# Reading a nanobody interface, mutation by mutation

The target is an anti-sigma factor antagonist from Eubacteriales, possibly a single domain of it, and the binder is a nanobody. All structures and effects described here are a structural model's predictions, plausible but unverified by experiment.

Target sequence: MRYCHVRNRCLVIRLPGEIDHCQAEAIREECEIMFMKAIIQDVIFDFTAVNFMDSSGIGLILGRLRQVSPIGGNVYLFGGSPSMRKMWEMSGILGKVTVLDTVEEMKEVYE

Starting nanobody: QVQLQESGGGLVQPGGSLRLSCAASGTLSNRPRMGWYRQAPGKERELVASIHRYGNTKYAESVEGRFTISRDNVKNTLYLQMNSLKPEDTAMYYCRDVFAKSWGQGTQVTVSS

Backbone model:
């Protein structure tokens, strides 16, 4: 998979530098394949490479929340520039997701 | 951020048992790994036991077989059952997310004849 891989019960999504409607759709399609192929309880969005994201990126995150929340799963956001973190805050998703600041924290989710 | 309160410490004779509790004001289930730490006078804090949200546990060699970490996600409480206590287990005990930046007040455990 270009964006998605599974570690234990966790889907890790390595986001590209720019996330627009087309990229969000491509990532969503990979997520759906991985949800059919594996038991996934938690999702990590890796923002390390992200320079830009429009509202379709927020929709991508909310869609994964909808998939895992009914089974007690969590969605995590890892990394992210100051501008990305401000966008997360302004979109209102921070009450619904958990932010991870270090690689060690991220690895702990799935190890 | 989850606020944590340790309790259950006290004075106990060697060979005795204590159960420590860690009550959370927020949700524990979204923290990947919770742990109990201890610090004896003049020593560095050490991880005693930890539990992953998926259930995996880890123990310091010095307590393995004697201590049991557990958690109750319904009550939002982390526990440490300490059996066969030794004078070497005397310390201030703390609970927290293993990646937290700060420590609570802790609960004192004293093992003395």
């Amino acid at each position: 998979m270009r964006y998605c891989h599974v570690r234990n019960r966790c889907l890790v999504i390595r986001l590209p530098g720019e996330i627009d409607h087309c990229q969000a759709e491509a990532i969503r399609e990979e997520c759906e394949i991985m949800f059919m192929k594996a038991i996934i309880q938690d999702v990590i969005f890796d923002f390390t490479a992200v320079n830009f994201m429009d509202s379709s990126g927020i929709g991508l995150i909310l869609g994964r929340l909808r998939q895992v929340s009914p089974i007690g799963g969590n969605v995590y956001l890892f990394g992210g520039s100051p501008s990305m973190r401000k966008m997360w805050e302004m979109s209102g998703i921070l009450g619904k997701v958990t932010v991870l600041d270090t690689v060690e924290e991220m690895k702990e989710v799935y190890e | 951020q989850v606020q944590l309160q340790e309790s259950g410490g006290g004075l106990v004779q060697p060979g005795g048992s204590l159960r420590l509790s860690c009550a959370a004001s927020g949700t524990l289930s979204n923290r990947p790994r919770m742990g109990w730490y201890r610090q004896a006078p003049g020593k560095e804090r050490e991880l005693v036991a930890s539990i992953h949200r998926y259930g995996n546990t880890k123990y310091a060699e010095s307590v393995e077989g004697r201590f049991t970490i557990s958690r109750d996600n319904v009550k939002n409480t982390l526990y440490l059952q300490m059996n066969s206590l030794k004078p070497e287990d005397t310390a201030m005990y703390y609970c927290r997310d293993v990646f937290a930046k700060s420590w609570g007040q802790g609960t004192q455990v004293t093992v003395s004849s």

Numbering runs sequentially along each chain, without an antibody scheme.

The starting design uses all three binding loops. In CDR1, Asn30 hydrogen-bonds to the target's strand residues Tyr76 and Thr98, Pro32 rests on its helical Glu108 and Val109, and Arg33 forms a salt bridge with Glu108. In CDR2, His52 bonds to that helix's backbone, while Arg53 and Tyr54 both engage the target's Asp42. In CDR3, Phe99 lies against the target's Glu104, Glu105 and Glu108.

Each variant is compared with the baseline, the best design so far.

## 1. V98K

What does a lysine in place of CDR3's Val98 do?

Prediction: Modelled affinity is essentially unchanged, so the baseline stays. Val98 has no lasting contact, whereas lysine lies against the target's Glu108 and forms a salt bridge. That glutamate already pairs with the binder's Arg33, so another positive partner may add little.

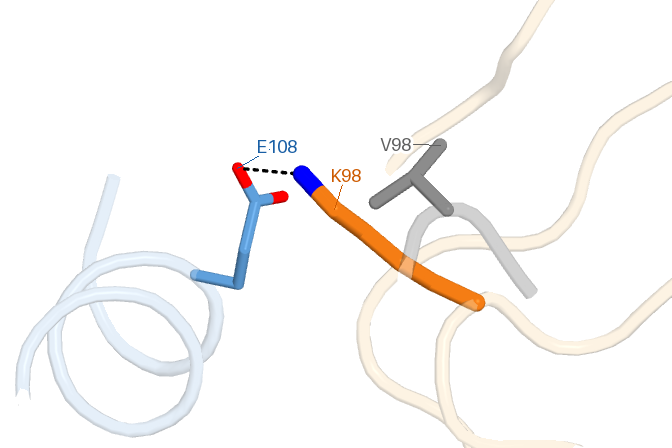
V98K beside Glu108, with the old side chain gray, the new one orange and target residues blue. The close-ups each come from a single predicted structure, whose polar contacts are dashed; only those that persist from model to model count as bonds in the text.

## 2. N30R and H52N

How does the design fare with arginine at CDR1's position 30 and asparagine at CDR2's position 52?

Prediction: Predicted binding is stronger, and this becomes the baseline. Arg30 trades the old bonds to the target's Tyr76 and Thr98 for bonds to Asn74 and the Gly72 backbone. Asn52 only grazes the helix end, where histidine bonded to the Glu108 and Val109 backbone. The binder's Arg33 also gains a bond to Glu108's backbone. Neither mutation can be credited alone.

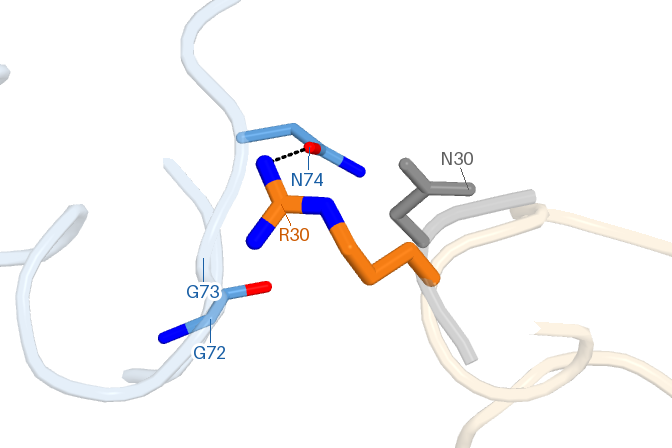
N30R near target Gly72, Gly73 and Asn74, with the old binder laid onto the new pose.

## 3. P32F

What if CDR1's Pro32 becomes phenylalanine?

Prediction: The variant is far less likely to bind, by the model. Proline sits against the target's Val109, but with phenylalanine no reliable pose emerges. Proline is compact and restricts the backbone, so the swap may crowd the helix or loosen the loop.

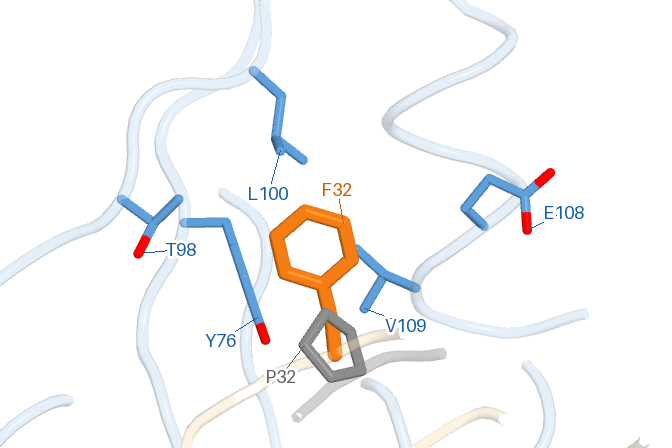
P32F with target Tyr76, Leu100, Glu108 and Val109.

## 4. R53K and V98P

What follows from lysine at 53 in CDR2 and proline at 98 in CDR3?

Prediction: Predicted affinity drops sharply. In the baseline, Arg53 links the target's Asp42 and Gly72 backbone, and Val98 touches Glu108. The variant cannot be placed confidently. Lysine keeps the charge but lacks arginine's broad hydrogen-bonding tip, and proline may distort CDR3; either could be responsible.

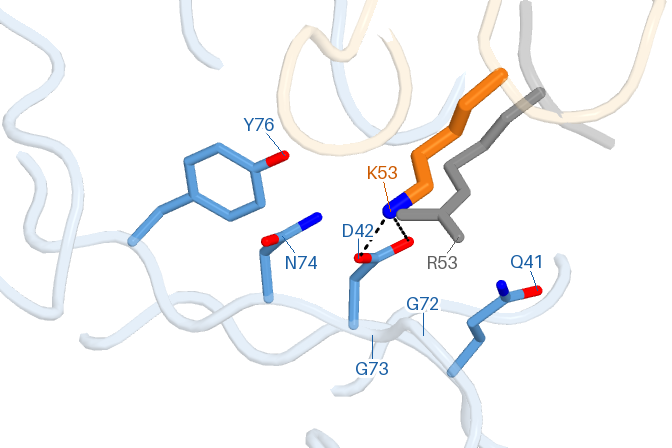
R53K with target Gln41, Asp42 and Gly72.

## 5. Y54L

How does leucine compare with CDR2's Tyr54?

Prediction: Predicted affinity is much higher, giving a new baseline. Tyrosine spreads across the target's Asn8, Arg9, Cys10, Gln41, Asp42 and Tyr110, hydrogen-bonding to Asp42. Leucine rests only on Tyr110 and Glu111, and the pose shifts. The binder's Arg30 leaves Gly72, settles on Asn74 and bonds through its backbone to Tyr76, while Pro32 reaches Glu105. The smaller side chain probably lets the whole nanobody seat better, despite touching less itself.

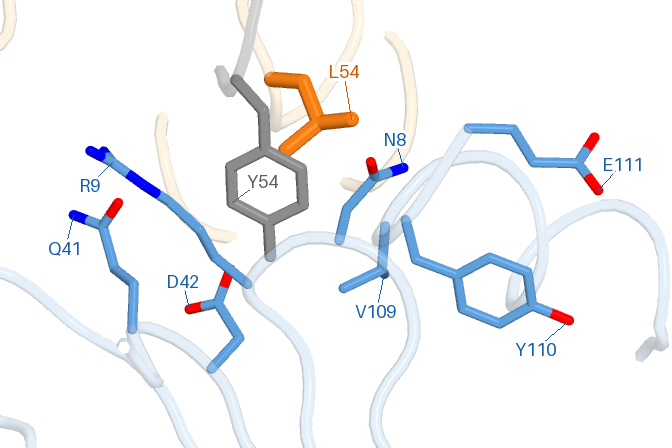
Y54L with target Asn8, Asp42, Tyr110 and Glu111.

## 6. P32H and R33S

What do histidine at 32 and serine at 33 do to CDR1?

Prediction: The pair is predicted to destabilize the complex severely. Pro32 now lies on the target's Leu100, Glu105 and Glu108, and Arg33 pairs with Glu108. The variant has no dependable pose, plausibly because it gives up both a rigid ring and a complementary charge.

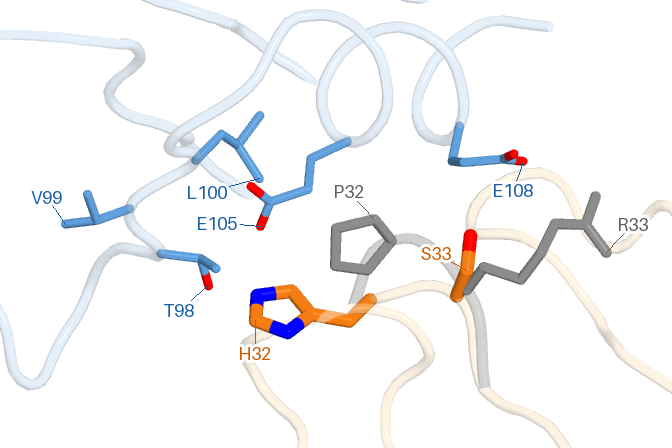
P32H and R33S near target Leu100, Glu105 and Glu108, overlaid on the baseline pose.

## 7. R30N and L54G

What happens with asparagine back at 30 and glycine at 54?

Prediction: Predicted binding is far weaker, and the model settles on no arrangement. Glycine has no side chain to replace leucine against the target's Tyr110 and Glu111, and asparagine may cover Asn74 less well than arginine. The two effects cannot be separated.

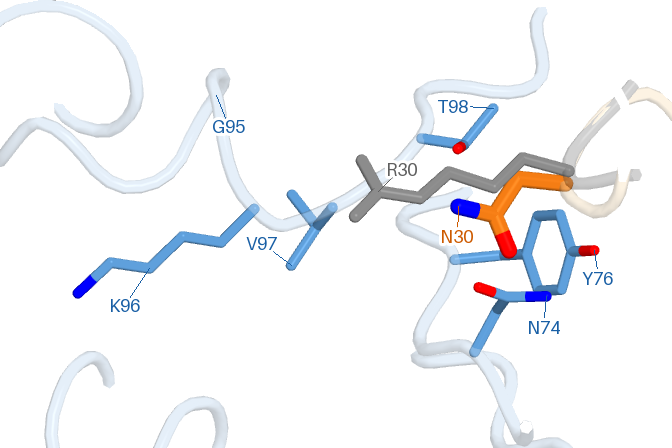
R30N near target Asn74 and Tyr76, overlaid on the baseline pose.

## 8. S29L and R30Y

How does CDR1 respond to leucine at 29 and tyrosine at 30?

Prediction: By the model, binding becomes much less likely. Ser29 merely brushes the target's Asn74 and Tyr76, which Arg30 contacts directly. The variant's position is uncertain; a larger residue beside a stiff aromatic ring may fit poorly against this strand.

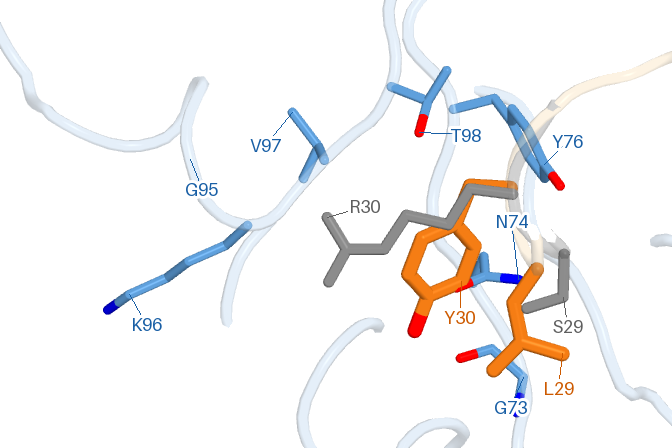
S29L and R30Y near target Asn74 and Tyr76, overlaid on the baseline pose.

## 9. R53P and F99Y

What comes of proline at 53 in CDR2 with tyrosine at 99 in CDR3?

Prediction: Predicted affinity decreases greatly, and no convincing pose is found. Proline cannot reproduce Arg53's salt bridge to the target's Asp42 or its bond to Gly72. Tyrosine only adds a hydroxyl to the ring lying on the helix glutamates, making proline the likelier cause, though this is unproven.

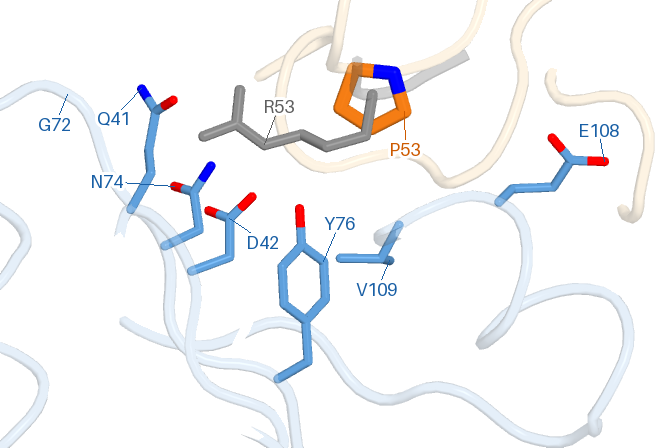
R53P near target Asp42, Gly72 and Val109, overlaid on the baseline pose.

## 10. R53Y and F99Y

And if both positions become tyrosine?

Prediction: Predicted binding is much weaker. Tyr53 hydrogen-bonds to the target's Asp42 and still touches Val109, but the salt bridge and Gly72 bond disappear. Tyr99 keeps the helix packing and adds a bond to Glu108. The binder's Arg31 gains a salt bridge to Glu105, while Asn52 loses the backbone bonds it makes to Glu108 and Glu111 in the baseline. The new contacts apparently cannot repay CDR2's losses.

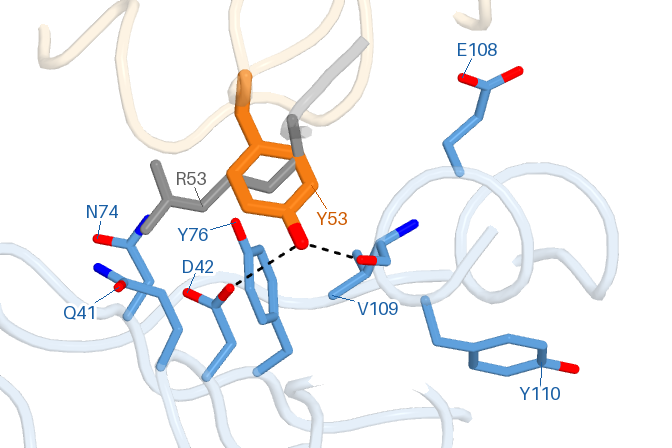
R53Y with target Asp42, Tyr76 and Val109.

## 11. R30G and P32D

What is the effect of glycine at 30 and aspartate at 32?

Prediction: The variant is predicted to destabilize the complex greatly, leaving no trustworthy pose. Glycine removes the side chain resting on the target's Asn74. Aspartate brings negative charge to where proline meets Glu105 and Glu108, inviting repulsion. Both could also make CDR1 floppier.

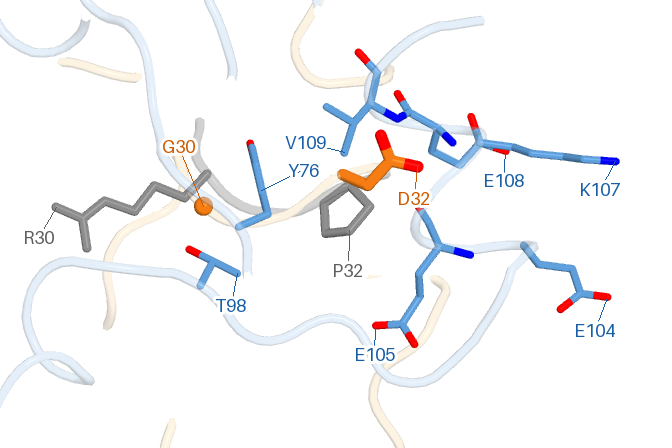
R30G and P32D, with target Tyr76, Glu105 and Glu108, overlaid on the baseline pose.

## 12. R30E and R33M

What if two CDR1 arginines become glutamate and methionine?

Prediction: Predicted affinity is far lower, and the model cannot position the binder reliably. Methionine cannot keep Arg33's salt bridge to the target's Glu108. Glutamate replaces the side chain on Asn74 and makes the loop more negative, which probably suits this acidic face poorly.

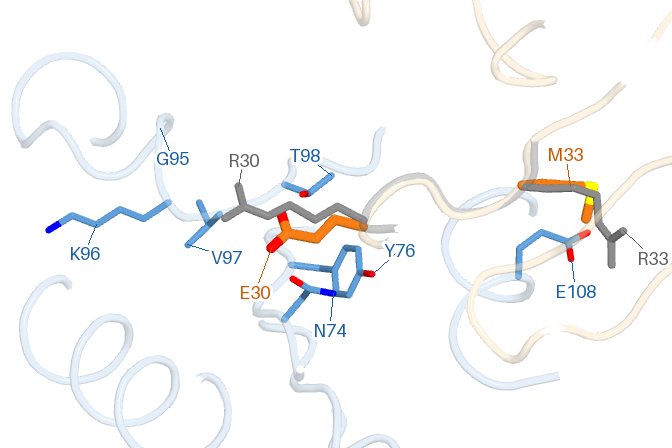
R30E and R33M near target Asn74, Tyr76 and Glu108, overlaid on the baseline pose.

## 13. N52M and L54F

How does CDR2 fare with methionine at 52 and phenylalanine at 54?

Prediction: The model finds this variant much less likely to bind and offers no firm pose. Asn52 hydrogen-bonds to the target's Glu108 and the Glu111 backbone, which methionine's side chain cannot mimic. Phenylalanine restores aromatic bulk where leucine meets Tyr110, possibly undoing the better seating.

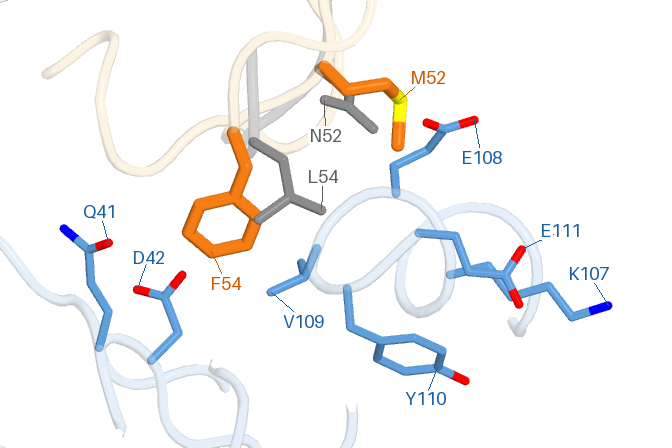
N52M and L54F near target Glu108, Tyr110 and Glu111, overlaid on the baseline pose.

## 14. T27R and R30L

What do arginine at 27 and leucine at 30 bring to CDR1?

Prediction: Predicted affinity increases, and the variant becomes the baseline. Thr27 has no persistent contact, and Arg27 just skims the target's Gly72. Leu30 keeps both the packing on Asn74 and the backbone bond to Tyr76, so those contacts need no charge. The binder's Pro32 loses touch with Glu108. The contacts do not explain the gain or show which mutation supplies it.

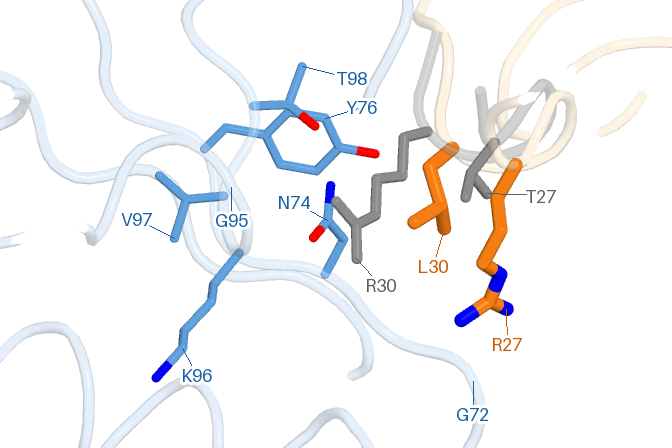
T27R and R30L with target Gly72, Asn74 and Tyr76.

## 15. P32F

What does phenylalanine at 32 do in this altered loop?

Prediction: Predicted binding is again far weaker, with no credible pose. Proline's only steady partner is now the target's Glu105, which suggests that its compact shape or backbone restraint matters more than its contacts.

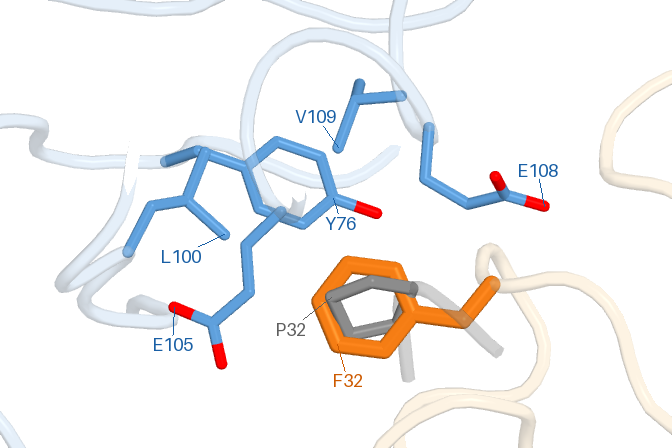
P32F with target Leu100, Glu105 and Glu108.

## 16. R53T

What happens when only Arg53 changes, to threonine?

Prediction: Predicted affinity is lower. Threonine still touches the target's Val109 but loses the Asp42 salt bridge and the bonds to Gly72 and Tyr76. CDR1 rearranges too: Leu30 and Pro32 lose their contacts, while Ser29 bonds to the target's Asn74 and Arg31 to its Glu105 and Val99 backbone. Arginine's reach seems to steady both loops.

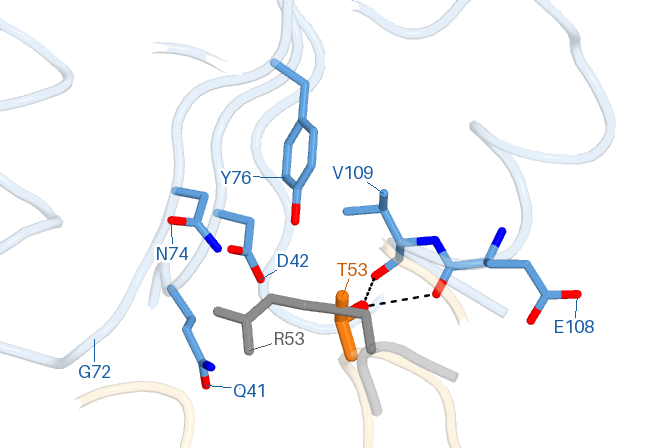
R53T with target Asp42, Gly72, Tyr76 and Val109.

## 17. P32R and F99L

What results from arginine at 32 in CDR1 and leucine at 99 in CDR3?

Prediction: A large destabilization of the complex is predicted, and the pose is unresolved. Arginine could in principle pair with the target's Glu105, but it sacrifices proline's shape. Leucine offers less flat surface than phenylalanine to Glu104, Glu105 and Glu108. Either might account for the loss.

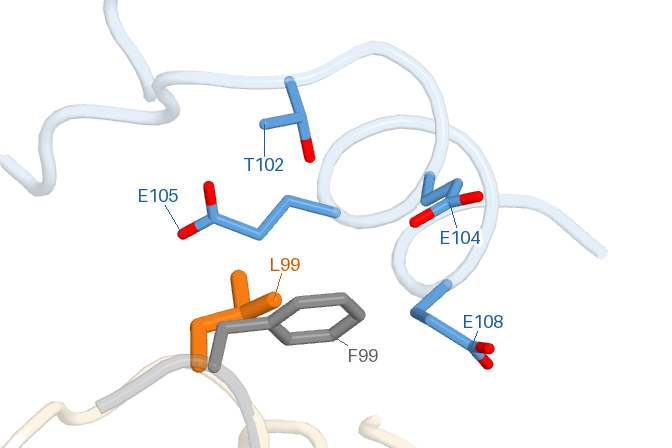
F99L near target Glu104, Glu105 and Glu108, overlaid on the baseline pose.

## 18. L30N and P32F

How does asparagine at 30 combine with phenylalanine at 32?

Prediction: Predicted affinity falls steeply. No assured pose replaces the one holding Leu30 on the target's Asn74 and Pro32 on Glu105. P32F alone does comparable harm on this baseline, so we learn only that asparagine does not rescue it.

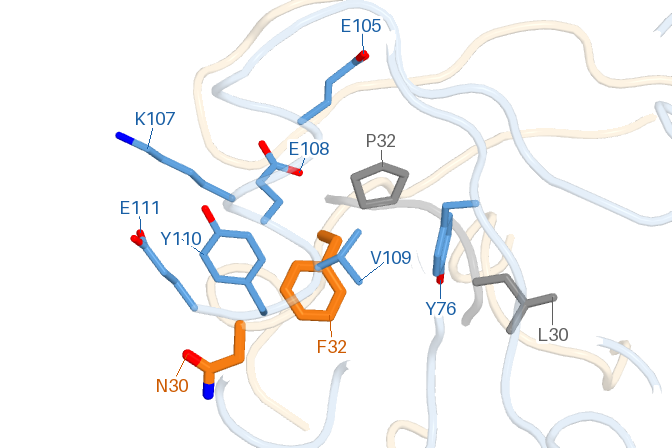
L30N and P32F, with target Tyr76, Glu105 and Glu108.

## What this target wants

The best design is variant 14, carrying T27R, N30L, H52N and Y54L relative to the start. Its predicted binding is far stronger, and its interface is modelled with confidence.

Final nanobody: QVQLQESGGGLVQPGGSLRLSCAASGRLSLRPRMGWYRQAPGKERELVASINRLGNTKYAESVEGRFTISRDNVKNTLYLQMNSLKPEDTAMYYCRDVFAKSWGQGTQVTVSS

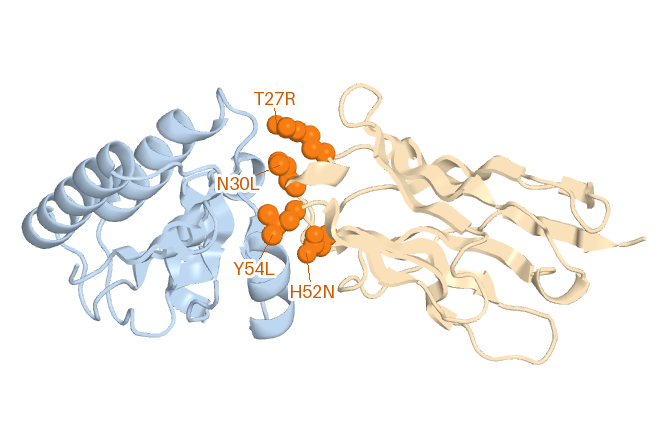
The final complex, with the target pale blue, the binder pale orange and side chains that differ from the start as orange spheres.

Along the target's acidic helix, the predictions favor compact, rigid Pro32 on Glu105, positive Arg33 against Glu108, and Phe99's flat ring across the glutamates. At the helix end, they favor small polar side chains: Asn52 bonds to the Glu108 and Glu111 backbone, and Asn56 to that of Glu111. Beside them, medium-sized, nonpolar Leu54 rests on Tyr110.

On the strands, they favor long, positive Arg53, linking Asp42, Gly72 and Tyr76, and a side chain such as leucine at 30, lying on Asn74 while its backbone bonds to Tyr76.

The clearest things to avoid, each tested alone, are phenylalanine at 32, threonine at 53 and tyrosine at 54. Preferences at 27, 30, 33, 52 and 99 rest on paired mutations and are less certain. Throughout, the predictions favor side chains that let the loops sit well together, and an extra salt bridge or hydrogen bond does not by itself make a better design.